Side-chain changes in a minibinder against a CHY-type domain-containing protein

The surface that the binder covered on its target, a CHY-type domain-containing protein, consisted mostly of two loop segments bordered by short stretches of helix. The binder was a 67-residue chain folded into three helices. All structures and binding outcomes described here were predicted by computation, and none was measured in an experiment.

Target sequence: MTAWENAGHQVALRGVRMDAHTRCAHYHSLIDVIALKHHCCGIYYPCHLCHGELAGHEAMPWPADKFDEPAVLCGVCSTQLSPAQYLEADSCPNCQALFNPGCKAHRHLYFEADSGS

Starting binder sequence: SALAELEAFKRAMAREYERIYERALANPRGGETEDEIMQRVNRQFDRRNPEFADKYRRLMRRVRAAQ

Predicted complex (target, then binder):
Amino acid sequence: MTAWENAGHQVALRGVRMDAHTRCAHYHSLIDVIALKHHCCGIYYPCHLCHGELAGHEAMPWPADKFDEPAVLCGVCSTQLSPAQYLEADSCPNCQALFNPGCKAHRHLYFEADSGS
Amino acid sequence: SALAELEAFKRAMAREYERIYERALANPRGGETEDEIMQRVNRQFDRRNPEFADKYRRLMRRVRAAQ
């Protein structure tokens, strides 16, 4: 098992067979170019399956009251976005890399649902 | 303009992805997890768009040159 060595990314980042743009063994489509910070440990992983294999503890969805804090990494240019910014964007605001729209369909795995209204 | 073409390309790719995803949800295969469904969708998207990276890169070069 090989963790990514953070070349070009200045954050704690791990993934299973991760490439330079944070694609991993589980999600390596042309548009799989983000990693997500896990609140439980503060480490970025390309996907929840990478966290499950590497972390040794249960994942915690990112808290809804912290949606203004950086928690999404663009694997192409290393720009960090908050969940609020990411969920409203189709592509990286810095380098224009297209984000996989399917990751937002899986938002319940990474981001806490809004429990208050 | 080059920026308008890039935006149109990104929208077209997102719409194609959504169509593939909706089709996969409408045609479930027994025993698939959410991850397995998404992986199947992603494979189909990549197969249908083998020139995506080249097209995207060419558009980005034109956008940068116009700035």
């Amino acid at each position: 098992m090989t963790a990514w060595e953070n070349a070009g990314h200045q954050v704690a980042l791990r993934g299973v067979r991760m490439d330079a743009h944070t694609r991993c063994a589980h999600y390596h489509s042309l548009i799989d170019v983000i990693a997500l910070k896990h609140h439980c440990c503060g480490i970025y992983y390309p996907c929840h399956l990478c966290h499950g294999e590497l972390a040794g503890h249960e994942a915690m969805p990112w808290p809804a009251d912290k949606f203004d804090e950086p928690a999404v990494l663009c694997g192409v240019c290393s720009t960090q976005l908050s969940p609020a910014q990411y969920l409203e964007a189709d592509s990286c605001p810095n380098c224009q890399a297209l984000f996989n729209p399917g990751c937002k369909a899986h938002r319940h795995l990474y981001f806490e649902a809004d429990s208050g209204s | 303009s080059a920026l308008a073409e890039l935006e149109a390309f990104k929208r077209a790719m997102a719409r194609e992805y959504e169509r593939i995803y909706e089709r996969a949800l409408a045609n479930p295969r027994g025993g698939e997890t959410e991850d397995e469904i998404m992986q199947r969708v992603n494979r189909q998207f990549d197969r249908r768009n083998p020139e995506f990276a080249d097209k995207y890169r060419r558009l980005m070069r034109r956008v940068r040159a116009a700035q």

In the starting model, the binder's second helix lay along the target loop from His26 to Asp32 and reached target His48 and Leu49. The first helix faced the target between Ser91 and Ala105, and the third touched both loops. Each mutant was built from and compared with the reference, meaning the best design up to that point, initially the starting binder.

1. On a first look, Leu3Met + Phe45Trp seemed to help predicted binding, and the mutant became the reference. Position 3, in the first helix, made no lasting contact with either side chain. In the second helix, Phe45 had rested against target Ile31, whereas tryptophan covered both Leu30 and Ile31. Fuller burial of this hydrophobic pair is the likely explanation, although neither mutation was tested alone.

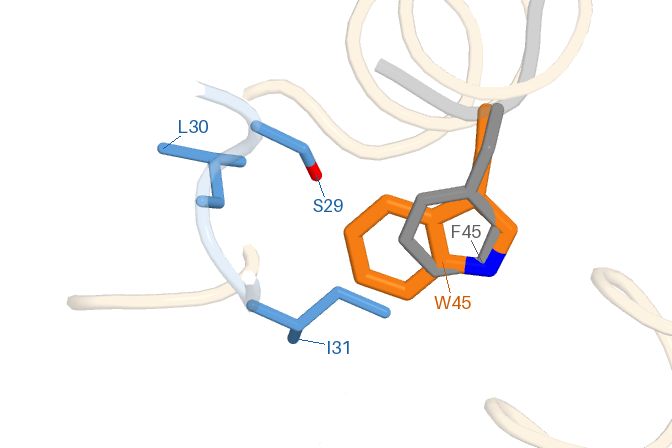
Phe45Trp beside target Ser29, Leu30 and Ile31, with the old side chain in gray, the new one in orange and target residues in blue. Each close-up shows one of several predicted models, with close polar atoms joined by dashes; only those that persist from model to model count as bonds in the text.

2. The predicted outcome of Leu25Arg was essentially no change in binding, and the reference was kept. Neither leucine nor arginine at this first-helix position engaged the target, so the added charge presumably had no partner to attract or repel.

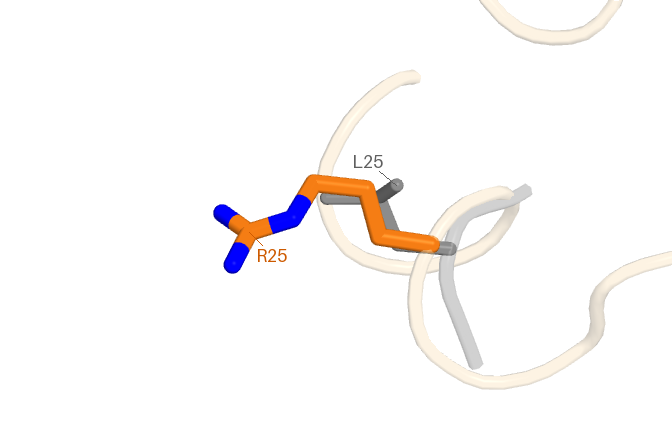
Leu25Arg, with no target residue near enough to be drawn.

3. After Lys10His, the binder showed a large loss in predicted affinity. Lys10, in the first helix, had hydrogen-bonded to target Ser91 and Gln96 while lying against Leu98. Histidine kept only the Leu98 contact, and farther away binder Asn42 lost its bond to target Asp32. A short, rigid ring probably could not reach the partners available to the long, flexible lysine.

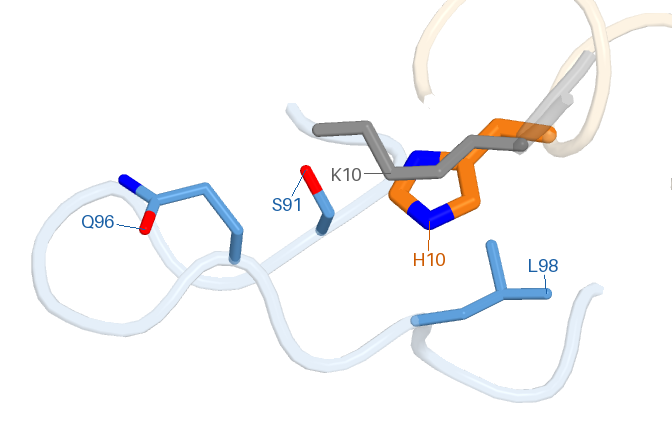
Lys10His with target Ser91, Gln96 and Leu98.

4. With Asp35Leu + Met60Gln included, the binder was predicted to fall far short of the reference. Asp35, in the second helix, had hydrogen-bonded to target Tyr27 and His48. Leucine touched more of the target, adding His106 and Leu109, but lost the His48 bond and bonded to Tyr27 only through its backbone. In the third helix, position 60 traded contact with target Gln96 for a bond to the Cys95 backbone. The wider nonpolar contact may have been a poor substitute for the carboxylate, though either mutation could have contributed.

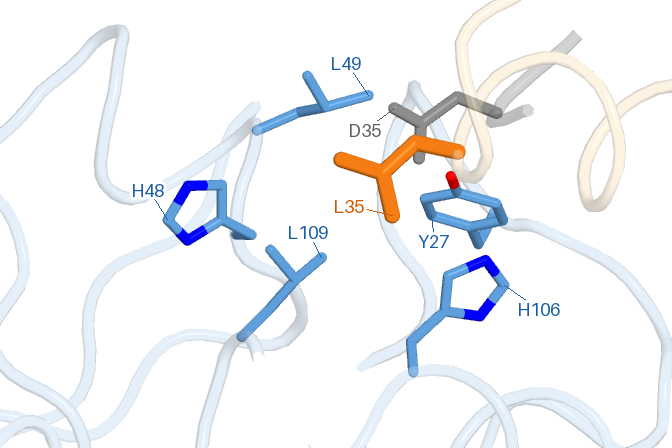
Asp35Leu among target Tyr27, His48, Leu49, His106 and Leu109.

5. Of the reference and the Lys10Tyr + Tyr56Trp mutant, the better predicted binder was the reference, by a wide margin. In the reference, Lys10 bonded to target Ser91 and Gln96, and Tyr56, in the third helix, to the target backbone at Cys95 and Ala97. The mutant could not be placed reliably on the target, so its contacts were unknown. The two bulkier side chains may have fitted poorly against this loop.

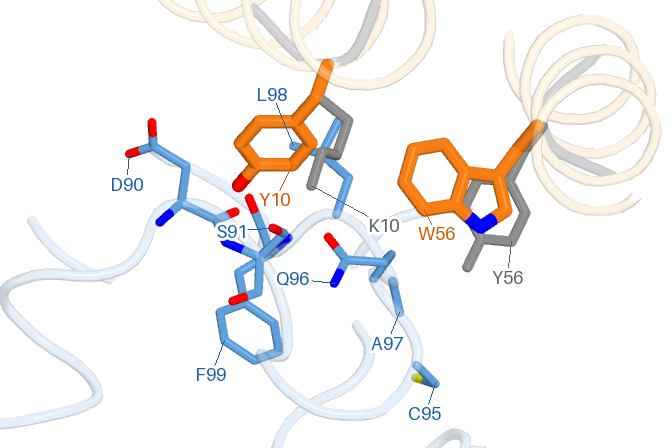
Lys10Tyr + Tyr56Trp laid onto the reference pose, near target Asp90, Ser91 and Cys95 to Phe99.

6. Asn42Asp + Asp46Tyr appeared to hurt predicted binding severely. Both positions lay in the second helix. Asn42 had hydrogen-bonded to target Asp32 and Asn100, whereas aspartate put a negative charge beside Asp32. Tyr46 preserved a bond to target Ser29 but gave up the one to the Leu30 backbone, and binder Lys10 and Tyr17 also lost bonds. Charge repulsion is a plausible cause, but its effect could not be separated from that of the tyrosine.

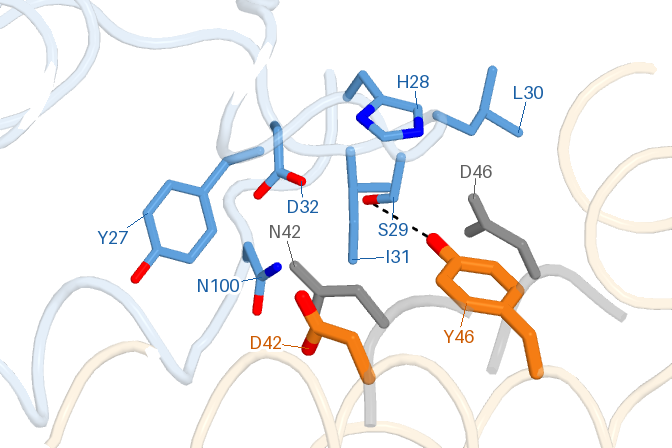
Asn42Asp + Asp46Tyr with target Tyr27 to Asp32 and Asn100.

7. The computed result of Tyr17Gln + Trp45Ile was a large loss of binding. Tyr17, in the first helix, had bonded to target Asn100 and lain across Pro101 and Gly102, while glutamine only grazed Asn100. Ile45 no longer reached target Leu30 and Ile31, and binder Asn42 also lost its bond to Asn100. The smaller side chains apparently failed to span gaps that the aromatic rings had filled.

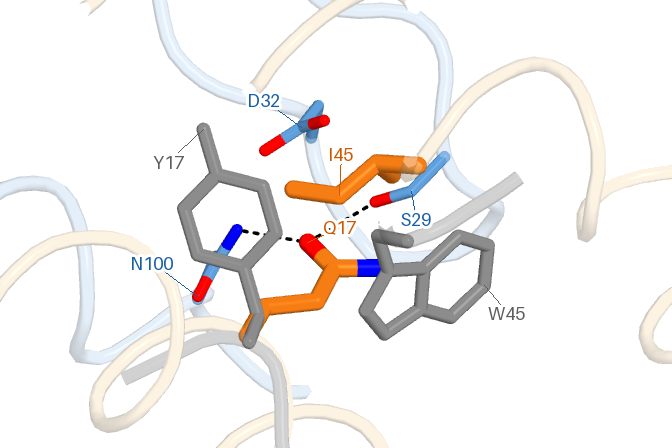
Tyr17Gln + Trp45Ile near target Ser29, Asp32 and Asn100, with the old binder laid onto the new pose.

8. After Leu6Phe + Glu18Asp, predicted affinity fell below that of the reference. Both changes were in the first helix. Phe6 added target Ser91 to the Gln96 contact made by leucine, and Asp18 lost a marginal contact with target Pro101. Binder Met13 gained contacts, but the bonds from Lys10 to target Gln96 and from Tyr17 to target Asn100 disappeared. The helix may have settled differently, gaining packing at the expense of hydrogen bonds.

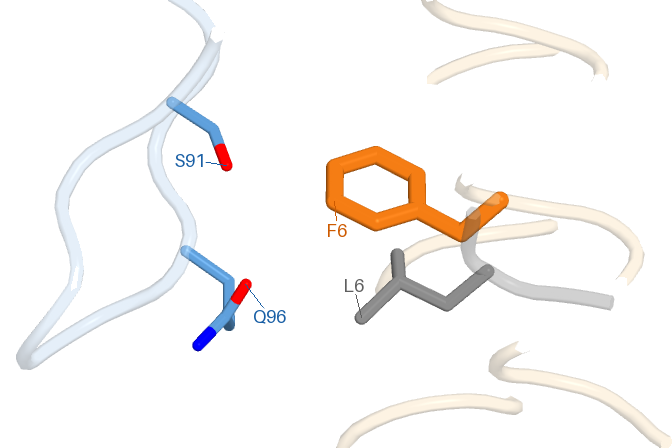
Leu6Phe beside target Ser91 and Gln96.

9. With Ala14Thr in place, the binder was expected to outbind the reference, and the mutation was carried forward. Alanine, in the first helix, had scarcely reached target Pro101. Threonine sat against the proline ring, and neighbouring binder Met13 gained contact with target Leu98. The somewhat larger side chain probably filled a small gap without disturbing the surrounding hydrogen bonds.

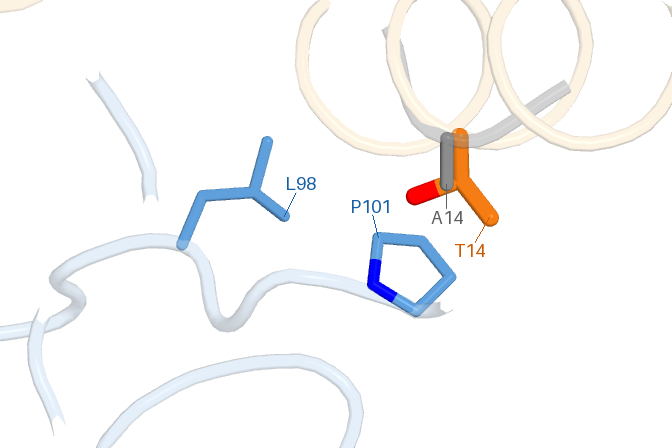
Ala14Thr with target Leu98 and Pro101.

10. Between the reference and the Thr14Ser + Phe52Tyr mutant, neither was clearly the better predicted binder. Serine, lacking the methyl group of threonine, only brushed target Leu98 and Pro101. Tyr52, in the third helix, met target Leu30, Ile31 and Leu98 just as phenylalanine had. The contacts did not explain why the looser fit at position 14 carried no evident cost. The reference was retained.

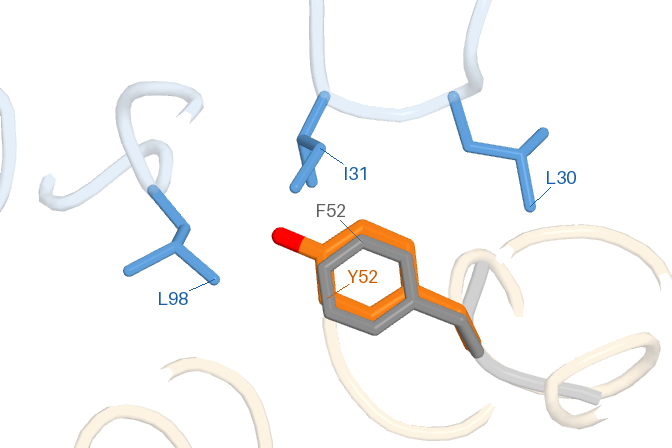
Phe52Tyr with target Leu30, Ile31 and Leu98.

11. Lys10Gln + Asn42Val seemed to weaken modelled binding greatly. Gln10 lay against target Asp90 and Leu98 but lacked the bonds to Ser91 and Gln96. Val42, with no polar side-chain group, lost the bonds to target Asp32 and Asn100 and made no persistent contact. The binder shifted on the target, and its Tyr17 parted from Asn100, suggesting that the lost polar links had helped to hold it in register.

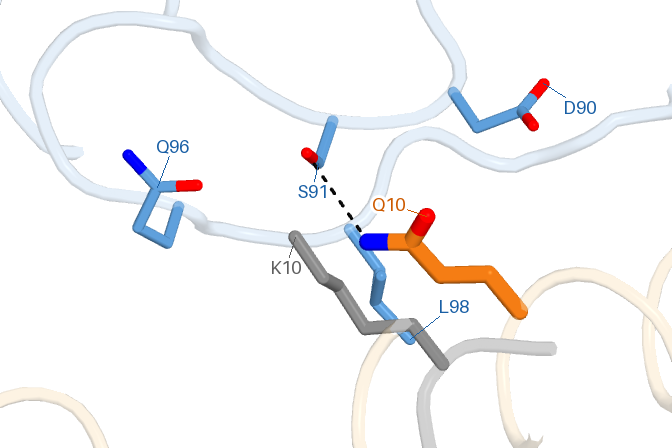
Lys10Gln with target Asp90, Ser91, Gln96 and Leu98.

12. For Tyr56Asn, the computed outcome was no appreciable change in binding, and the reference stood. Tyrosine had bonded to the target backbone at Cys95, Gln96 and Ala97, and the shorter asparagine kept none of these contacts. The bonds evidently added little net benefit, perhaps because exposed backbone groups can be satisfied equally well by water.

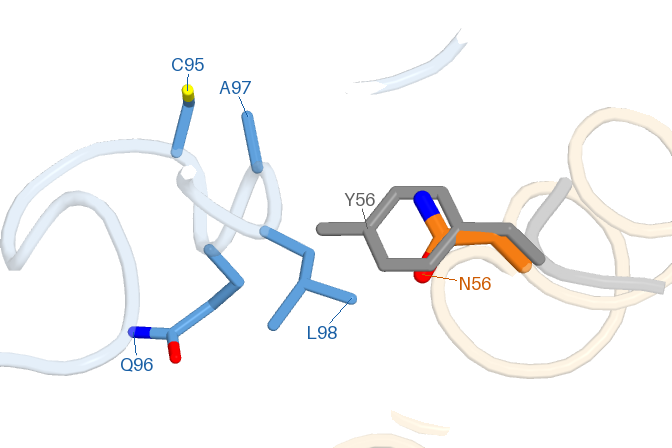
Tyr56Asn facing target Cys95, Gln96, Ala97 and Leu98.

13. After Gly30Pro + Tyr56Asn, predicted affinity was about level with that of the reference, and neither mutation was kept. Position 30, in the loop between the first two helices, stayed clear of the target, and Asn56 replaced the tyrosine's bonds with a glancing contact at target Gln96. Proline restricts backbone motion, but comparison with the preceding mutant suggested that it made little difference here.

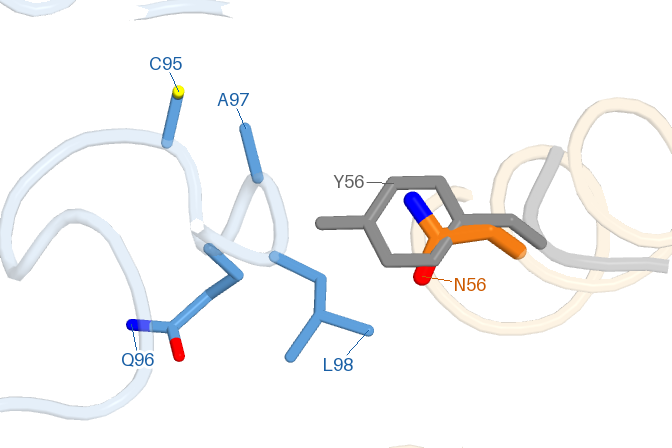
Tyr56Asn in the double mutant, with target Cys95 to Leu98.

14. Carrying Asp35Phe + Asn49Met, the binder was predicted to underperform the reference severely. Asp35 had bonded to target Tyr27 and His48, while Asn49, in a binder loop, had only skimmed target Leu30. No dependable arrangement of the mutant complex emerged. Loss of the carboxylate is the likelier cause, since it was shared with mutant 4, but a second mutation was present both times.

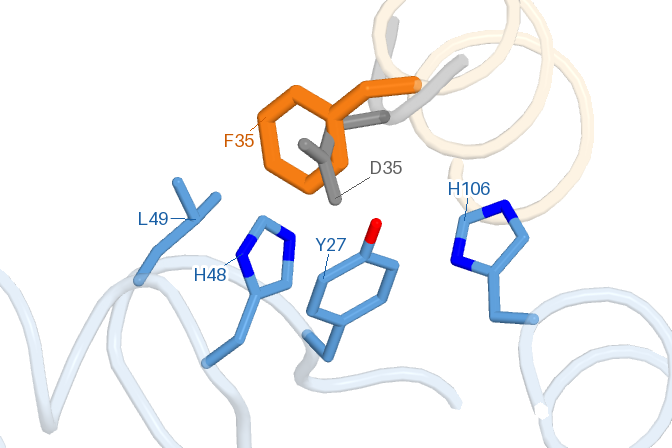
Asp35Phe laid onto the reference pose, with target Tyr27, His48, Leu49 and His106.

15. Of the reference and the Tyr17Asn + Met60Tyr mutant, the stronger predicted binder was the reference. Asn17 still touched target Pro101 but lost Gly102 and the bond to Asn100. Tyr60 added target Cys95 to the Gln96 contact of methionine. As in mutant 7, a small amide probably could not replace the reach and flat surface of Tyr17, although its effect was not isolated.

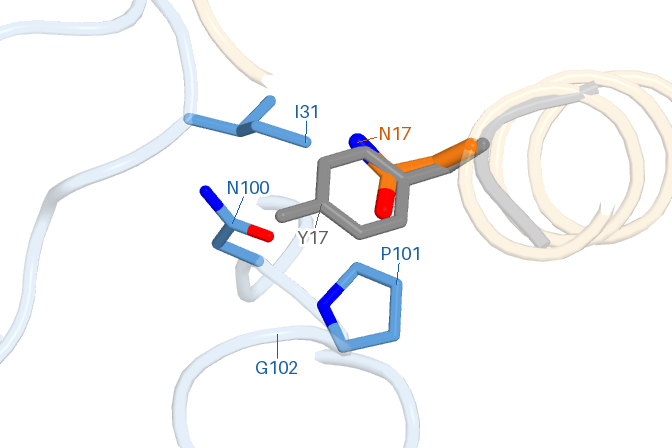
Tyr17Asn with target Ile31, Asn100, Pro101 and Gly102.

16. Lys10Ser appeared to hurt predicted binding. Serine made no bond to target Ser91 or Gln96 and hardly reached Leu98. New contacts formed elsewhere, including one between binder Thr14 and target Asp90, but Tyr17 lost its hold on target Asn100. The penalty was smaller than with histidine, yet both results implied that a polar group was insufficient without the length or charge of lysine.

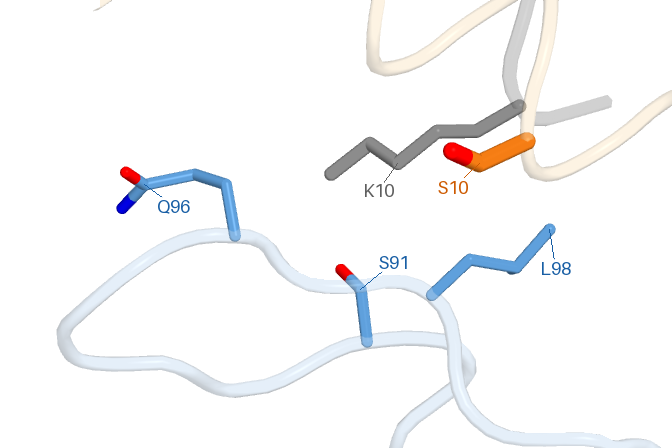
Lys10Ser with target Ser91, Gln96 and Leu98.

17. After Ala12Arg + Tyr56Gln, the binder showed a gain in predicted affinity and became the reference. Position 12, in the first helix, did not engage the target before or after. Gln56 stayed against target Ala97 and replaced the tyrosine's backbone bonds with one to the Leu98 backbone. Binder Met60 gained contact with target Cys95, while Met13 lost target Leu98. Glutamine may have let the third helix sit more snugly, but an indirect contribution from arginine could not be excluded.

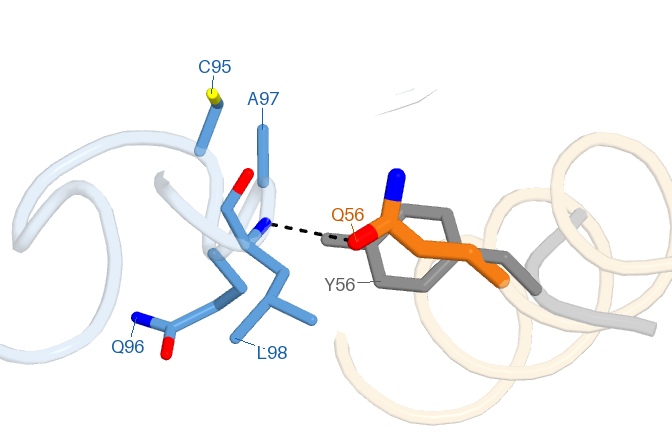
Tyr56Gln with target Cys95, Gln96, Ala97 and Leu98.

The best design was mutant 17, which carried Leu3Met + Ala12Arg + Ala14Thr + Phe45Trp + Tyr56Gln. It was predicted to bind far better than the starting binder, and its interface was modelled with confidence.

Final binder sequence: SAMAELEAFKRRMTREYERIYERALANPRGGETEDEIMQRVNRQWDRRNPEFADKQRRLMRRVRAAQ

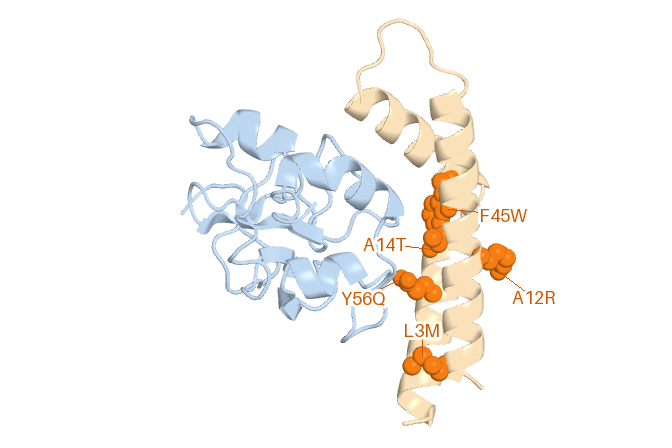
The final complex, with the target in pale blue, the binder in pale orange and side chains that differ from the start as orange spheres.

The predictions favored a binder that combined well-placed hydrogen bonds with close packing. Its main polar positions were Lys10, reaching target Ser91 and Gln96; Asp35, at target Tyr27 and His48; a neutral Asn42, at target Asn100 and near Asp32; and Asp46, at target Ser29 and the Leu30 backbone. The evidence was firmest for Lys10, since the others were changed only in double mutants.

For packing, the predictions favored Tyr17 across target Asn100 to Gly102, a compact threonine at position 14 against target Pro101, and aromatic rings at positions 45 and 52 over the target patch formed by Leu30, Ile31 and Leu98. Position 56 did not need its ring, and the best design had glutamine there. The changes to avoid were replacing Lys10, shrinking Tyr17, putting a hydrophobic residue at position 35 or 42, and bringing a negative charge close to target Asp32. Added contacts did not rescue predicted binding when the main hydrogen bonds were lost.